Interviewer: The target is a DUF1492 domain-containing protein from Lachnospiraceae, with this sequence: MDKNQIKQWLLRYRDGKKDVRRLEEELEELDEMQKNVRGVRYSDMPRGGRKKTDLSDYIVEIEKTQEKICAARYQRIKVFQEVKEAIEQLPTATEREVMSYRYLRLMEWEKISGKIDIDLRQIYRIHDKALKSIEKILKVVIECHH

The starting minibinder is: NLIEKYFEEYQEAAKKLRKAVREAKKNGGSEKDKQEILELFAYLQQLFRIIKKLDEAFEEADEDDDGELFFFFLLFQ

The two are predicted to dock like this:
């Protein structure tokens, strides 16, 4: 894996949060359509008043969207654990601290610099060193899981 | 882990809901069929809410700037 691929692997936790938000917006649109058309709550949905779908089709559409959200929530937490495990294997405390703040707590570089009192140039150097260590760690992890 | 367990239960109940909907369409949608569908849907809403609360609790622990809850999460993983 090159440096950019390792960064993308580490960013999967951040990207997972965006996916959950997008899916939640889809569910909210479905809920608003139901409320606006009928003024009916989910638990009291008799058939009728819907355009081309019956109550059971609407229930299935809601359930399918909810399953995607549940899957995304579970996957996000699983990805967090995978990224955390890789970071915990870094050889120095400073590498673990910088990478945890960046990729698990999702902090901006300037905030990390202030938090651990290390200037940005040194943080970027620590980050580059940690990416090389992560590459080696990921080779071992991939081989063990295959 | 707890969220994985509830997600698996959600998937199981969702399969039952989809099957109940298919059977209701074949049988003309009796009142018994409607009641089963609504009960399964209500159960799925409970599971969805539980999974959401677990995710929100995870999110709050992750975003704690004081670091105590975040360090607790790191130490127990």
């Amino acid at each position: 894996m090159d440096k950019n691929q390792i960064k993308q692997w580490l960013l999967r936790y951040r990207d997972g949060k965006k996916d959950v938000r997008r899916l939640e917006e889809e569910l909210e649109e479905l809920d608003e359509m139901q409320k606006n058309v009928r003024g009916v709550r989910y638990s009291d949905m008799p058939r009728g008043g819907r355009k081309k779908t019956d109550l059971s089709d609407y229930i299935v559409e809601i359930e399918k969207t909810q399953e995607k959200i549940c899957a995304a929530r579970y996957q996000r937490i699983k990805v967090f654990q995978e990224v955390k495990e890789a970071i915990e294997q870094l050889p120095t405390a400073t590498e673990r601290e910088v990478m945890s703040y960046r990729y698990l707590r999702l902090m901006e570089w300037e905030k990390i610099s202030g938090k651990i009192d290390i200037d940005l140039r040194q943080i970027y150097r620590i980050h580059d060193k940690a990416l090389k260590s992560i590459e080696k760690i990921l080779k071992v992890v991939i081989e063990c899981h295959h | 882990n707890l969220i994985e367990k509830y997600f698996e239960e959600y998937q199981e109940a969702a399969k039952k809901l989809r099957k109940a909907v298919r059977e209701a369409k074949k049988n003309g949608g009796s009142e018994k069929d409607k009641q089963e569908i609504l009960e399964l849907f209500a159960y799925l809403q409970q599971l969805f809410r539980i999974i959401k609360k677990l995710d929100e609790a995870f999110e709050e622990a992750d975003e704690d700037d004081d670091g105590e809850l975040f360090f607790f999460f790191l130490l127990f993983q």

Designer: Every structure and binding outcome here is a computed prediction, not a laboratory measurement.

Interviewer: Which way does binding move when we mutate the binder's aspartate 64 to asparagine?

Designer: Nowhere; the prediction stays flat. Either side chain only grazes the target's Arg105 from this loop, so the charge seems dispensable. The starting design remains the parent sequence.

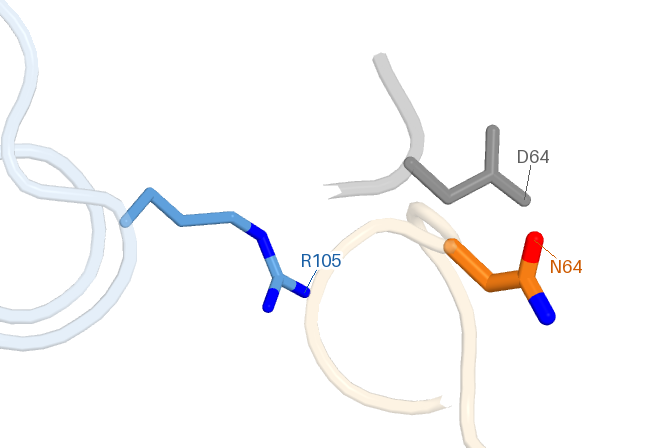
Aspartate 64 to asparagine near Arg105, with the old side chain gray, the new one orange and target residues blue. The close-ups each come from a single predicted structure, whose polar contacts are dashed; the text goes by what most predictions agree on, which may be fewer bonds.

Interviewer: How does lysine 34 to glutamate affect the favorability of binding?

Designer: It is predicted to be unaffected. This helix 2 position gains a salt bridge with the target's Lys52, while the binder's Leu44 leaves the target's Glu63. The new charge pair brings no net benefit.

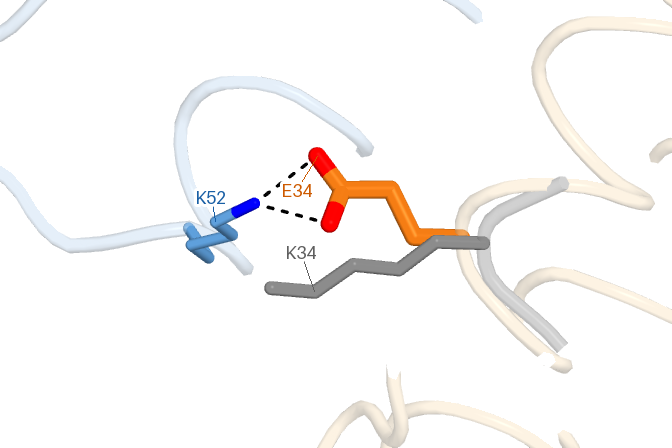
Lysine 34 to glutamate, with the target's Lys52.

Interviewer: Does a mutant combining asparagine 1 to serine, phenylalanine 7 to tyrosine, alanine 14 to serine and lysine 52 to glycine outperform the parent sequence?

Designer: No, it is predicted to be on par. In helix 1, Tyr7 keeps phenylalanine's contacts with the target's Cys70, Ala71 and Tyr74, and Ser14 hydrogen-bonds to the target's Glu63. Ser1 loses a marginal contact, and Gly52 largely releases the target's Arg73.

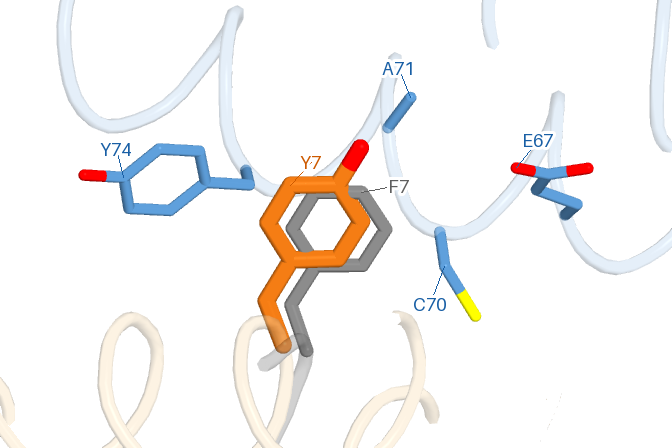
Phenylalanine 7 to tyrosine, with the target's Glu67, Cys70, Ala71 and Tyr74.

Interviewer: Would phenylalanine 7 to methionine, glutamine 11 to phenylalanine, lysine 25 to serine and glutamate 59 to arginine disrupt binding?

Designer: Yes, predicted binding weakens and the binder shifts. Phe11 reaches the target's Glu67 and Ala71, but Met7 loses Ala71 and Ser25 cannot keep the salt bridge to the target's Asp57. Arg59 trades bridges with the target's Lys17 and Arg76 for one with Glu24, bringing positive charge beside Arg76. Repulsion may contribute, though no mutation is isolated.

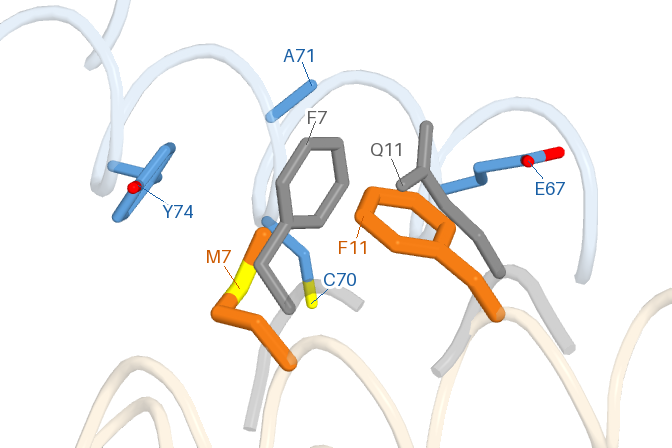
Phenylalanine 7 to methionine and glutamine 11 to phenylalanine, with the target's Glu67, Cys70, Ala71 and Tyr74.

Interviewer: Where does glutamine 77 to glutamate take binding?

Designer: The prediction stays level. Neither version of the binder's final residue makes lasting contact with the target.

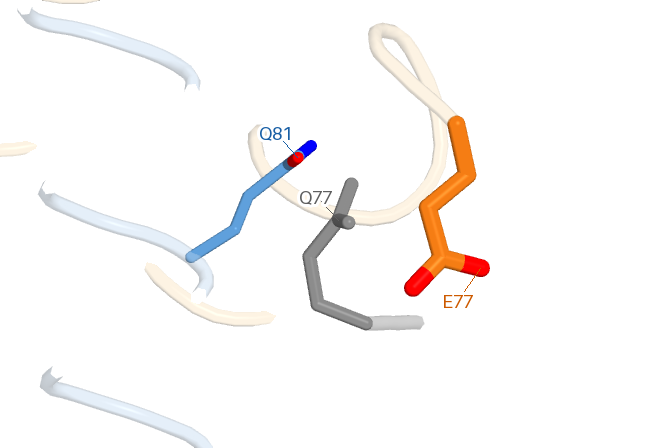
Glutamine 77 to glutamate near the target's Gln81, with the old binder overlaid on the new pose.

Interviewer: What does lysine 25 to glutamate do to the favorability of binding?

Designer: Essentially nothing, in the model. A salt bridge from helix 1 to the target's Asp57 becomes a pairing of like charges. Tolerating that reversal suggests the bridge contributes little.

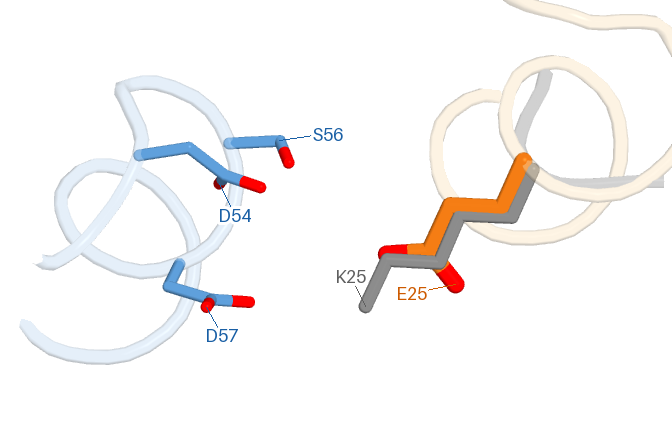
Lysine 25 to glutamate, with the target's Asp54, Ser56 and Asp57.

Interviewer: Does phenylalanine 41 to aspartate beat the parent sequence?

Designer: No, predicted performance is similar. The helix 2 ring lies against the target's Ile59 and Ile62, whereas aspartate reaches only Ile59. Putting charge against hydrophobic residues is usually costly, and the contacts don't explain this tolerance.

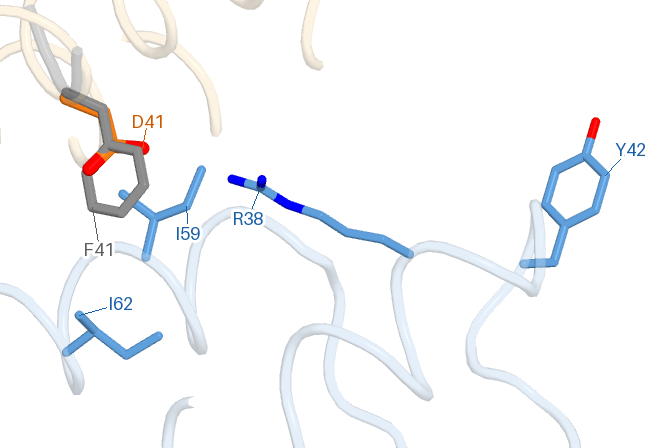
Phenylalanine 41 to aspartate, with the target's Arg38, Tyr42, Ile59 and Ile62.

Interviewer: Would isoleucine 37 to glutamate disrupt binding?

Designer: No, modelled binding looks undisturbed. This helix 2 residue exchanges a glancing contact with the target's Ile59 for a hydrogen bond to its Ser56, apparently an even trade.

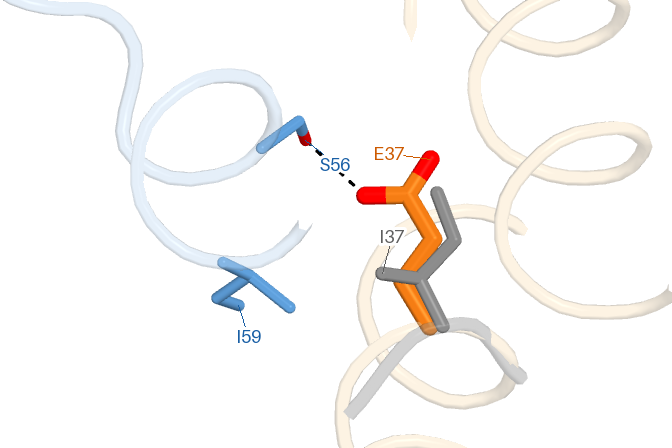
Isoleucine 37 to glutamate, with the target's Ser56 and Ile59.

Interviewer: Which direction does binding move with leucine 74 to tyrosine?

Designer: Neither way, by prediction. Leucine in helix 3 only brushes the target's Glu88, and tyrosine finds no stable partner.

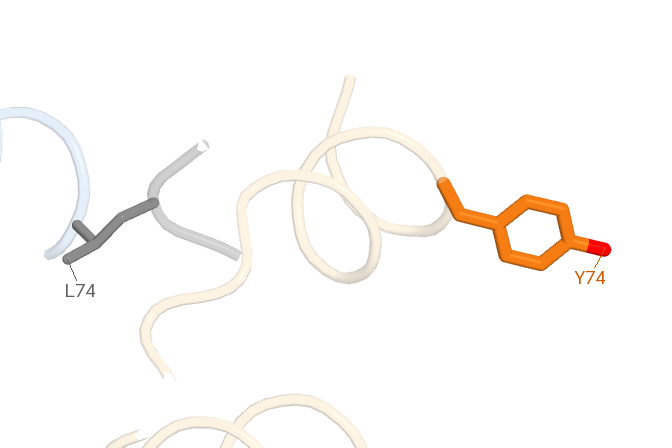
Leucine 74 to tyrosine, with the old binder overlaid on the new pose and no target residue close enough to draw.

Interviewer: How does binding respond to isoleucine 3 to valine, alanine 14 to serine, glutamine 45 to asparagine and glutamate 63 to lysine?

Designer: Its computed favorability is unchanged. The smaller Val3 keeps the target's Tyr74 and Ile77 but loses Arg73, while Asn45 preserves the hydrogen bond to its Gln66. Ser14 and the backbone of Lys63 add hydrogen bonds to the target's Glu63 and Arg105, respectively, without overall gain.

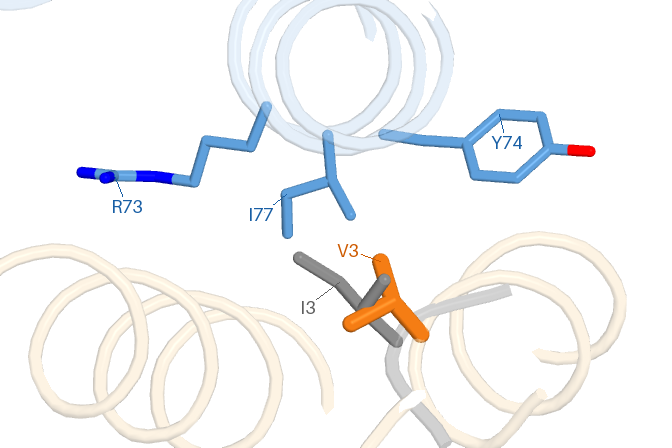
Isoleucine 3 to valine, with the target's Arg73, Tyr74 and Ile77.

Interviewer: Do glutamate 4 to proline, lysine 25 to glutamate, leucine 44 to glutamine and lysine 52 to leucine together outperform the parent sequence?

Designer: No, predicted binding is far worse, and the binder shifts. Pro4 loses the hydrogen bond to the target's Tyr74 and may distort helix 1. Gln44 still meets the target's Glu63, but Leu52 and the binder's Ile51 withdraw from its Arg73. Glu25 again faces the target's Asp57, which is tolerated alone, so the other mutations or the combination are likelier causes.

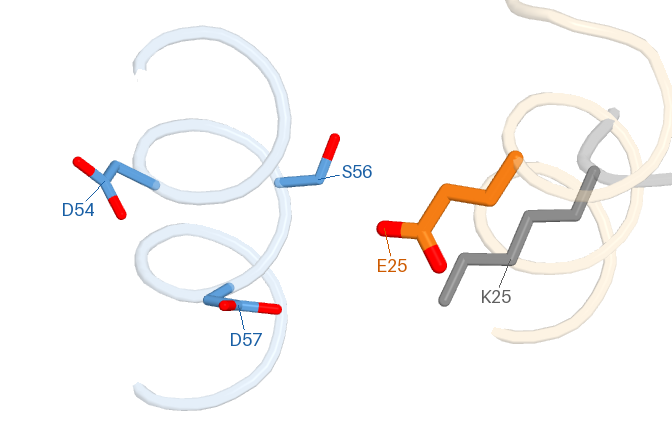
Lysine 25 to glutamate, with the target's Asp54, Ser56 and Asp57.

Interviewer: Would phenylalanine 7 to tyrosine, leucine 17 to phenylalanine, glutamate 59 to leucine and glycine 67 to threonine disrupt binding?

Designer: No, they enhance predicted binding, and this mutant becomes the parent sequence. In helix 1, Tyr7 keeps the same partners, while the larger Phe17 adds the target's Val60 to Ile59 and Glu63. Leu59 gives up its salt bridges but rests against the target's Arg76, and Thr67 in helix 3 stays off the interface. Extra hydrophobic contact may help, though no single mutation can take the credit.

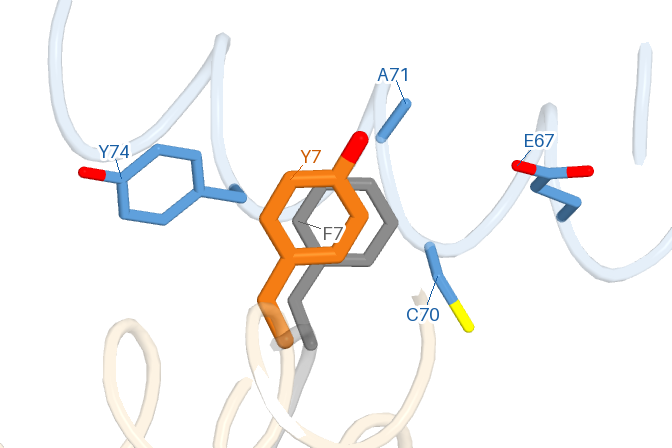
Phenylalanine 7 to tyrosine, with the target's Glu67, Cys70, Ala71 and Tyr74.

Interviewer: From that parent sequence, which way does phenylalanine 72 to tyrosine move binding?

Designer: The prediction holds steady. Neither ring settles against the target from helix 3, so the added hydroxyl has no partner there.

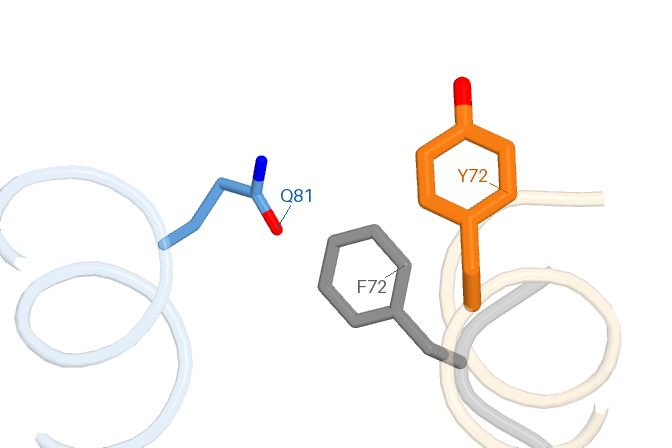
Phenylalanine 72 to tyrosine, with the target's Gln81.

Interviewer: How does tyrosine 10 to serine affect the favorability of binding?

Designer: It goes down in the model. From helix 1, tyrosine lies against the target's Glu67 and Cys70 and hydrogen-bonds to its Glu63 and the Glu67 backbone. Serine keeps a hydroxyl but loses all of this, presumably for lack of reach. The binder's Phe48 also slips off the target's Leu27 and Ile69.

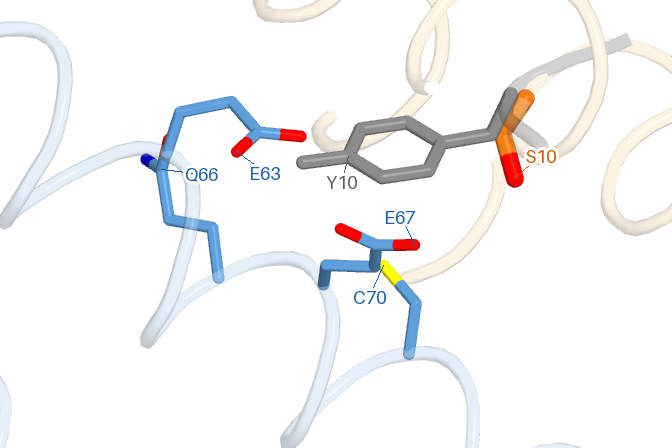
Tyrosine 10 to serine, with the target's Glu63, Gln66, Glu67 and Cys70.

Interviewer: Does lysine 52 to threonine outperform the parent sequence?

Designer: No, the two are predicted to be comparable. Threonine in helix 2 stays against the target's Arg73 and adds a hydrogen bond to it, with no evident advantage.

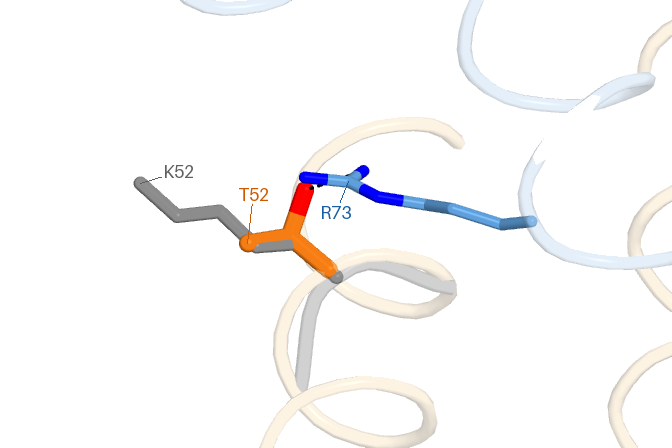
Lysine 52 to threonine, with the target's Arg73.

Interviewer: Would phenylalanine 58 to leucine disrupt binding?

Designer: Yes, predicted binding suffers. Both side chains reach from helix 2 to the target's Tyr13, Ile77 and Phe80, but the broad ring probably fills that partly aromatic patch better. The binder's Asp62 also loses its hydrogen bond to that Tyr13, and its Phe48 leaves the target's Leu27.

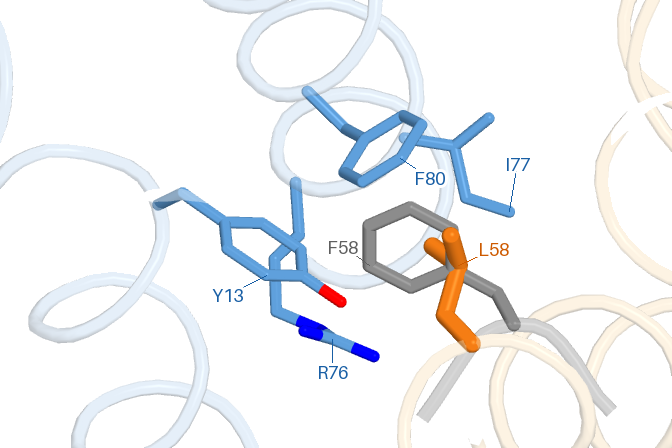
Phenylalanine 58 to leucine, with the target's Tyr13, Arg76, Ile77 and Phe80 and the old binder overlaid on the new pose.

Interviewer: Where does binding go with valine 21 to isoleucine, phenylalanine 48 to tryptophan, isoleucine 51 to alanine and aspartate 65 to glutamate?

Designer: Downward, by prediction. Ile21 keeps the target's Val60, and Trp48 keeps its Leu27, Gln66, Ile69 and Cys70. However, Ala51 scarcely reaches Cys70, and Glu65 loses the loop's salt bridge to the target's Arg105, which the binder's Asp62 takes over. A poorer fit around Cys70 is plausible but not isolated.

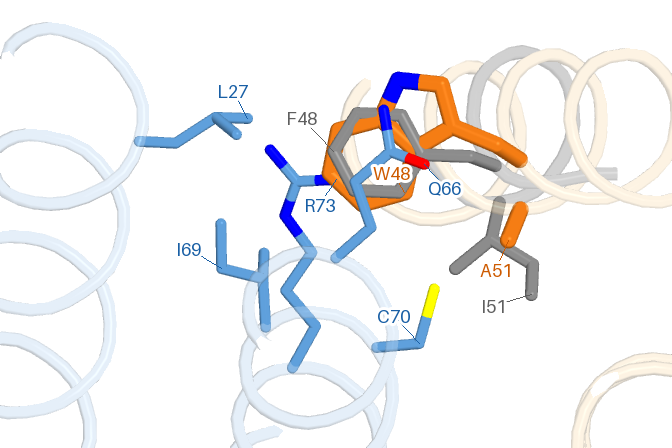
Phenylalanine 48 to tryptophan and isoleucine 51 to alanine, with the target's Leu27, Gln66, Ile69, Cys70 and Arg73.

Interviewer: How do glutamate 4 to asparagine, leucine 59 to phenylalanine, aspartate 62 to asparagine and phenylalanine 72 to tyrosine affect favorability?

Designer: It is predicted to stay about the same. Asn4 retains the hydrogen bond to the target's Tyr74, and Tyr72 remains unengaged. Phe59 spreads from the target's Arg76 onto Tyr13, Ile77 and Phe80, while Asn62 swaps a hydrogen bond with Tyr13 for contact with Phe80. The binder's Phe58 leaves that Tyr13, so the neighboring rings may simply be sharing one patch.

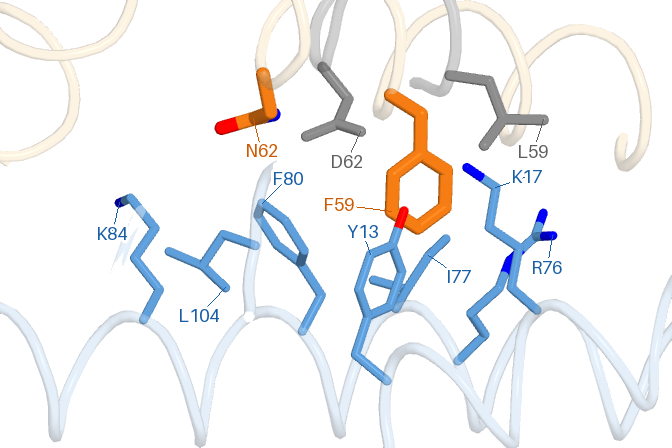
Leucine 59 to phenylalanine and aspartate 62 to asparagine, with the target's Tyr13, Lys17, Arg76, Ile77, Phe80, Lys84 and Leu104.

Interviewer: Does aspartate 62 to valine outperform the parent sequence?

Designer: Yes, it is predicted to bind better and becomes the parent sequence. Near the end of helix 2, valine gives up the hydrogen bond to the target's Tyr13 and settles against its Phe80. A nonpolar side chain probably suits that ring better than aspartate or asparagine. The binder's Glu63 also gains a salt bridge with the target's Lys17.

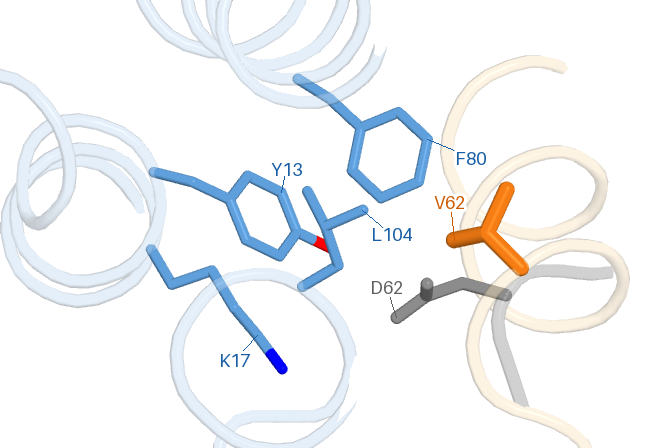
Aspartate 62 to valine, with the target's Tyr13, Lys17, Phe80 and Leu104.

Interviewer: Which design is best overall?

Designer: That one, carrying Tyr7, Phe17, Leu59, Val62 and Thr67. It has a confidently modelled interface and is predicted to bind better than the starting design. Its sequence is: NLIEKYYEEYQEAAKKFRKAVREAKKNGGSEKDKQEILELFAYLQQLFRIIKKLDEAFLEAVEDDDTELFFFFLLFQ

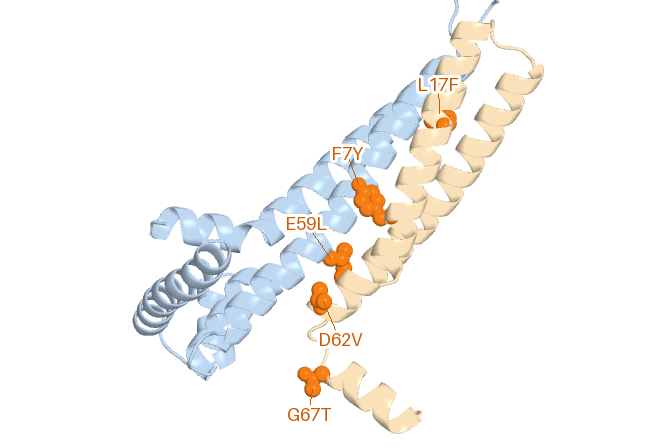
The final complex, with the target pale blue, the binder pale orange and side chains that differ from the start as orange spheres.

Interviewer: What does this target want from a binder?

Designer: The predictions favor aromatic and hydrophobic side chains along binder helices 1 and 2. The clearest cases are Tyr10 reaching the target's Glu63, Glu67 and Cys70, Phe58 against its Tyr13, Ile77 and Phe80, and a nonpolar Val62 beside Phe80. Evidence from combined mutations supports rings at binder positions 7 and 17, leucine at 59, and keeping Phe48 and Ile51 around the target's Cys70. The binder's Asp55 pairs with the target's Arg73 and Arg76, though it is never varied.

The predictions disfavor shrinking Tyr10 or Phe58 and, less certainly, proline at position 4 or arginine at 59. Added salt bridges and hydrogen bonds alone bring little predicted benefit, as do the substitutions at binder positions 72, 74 and 77.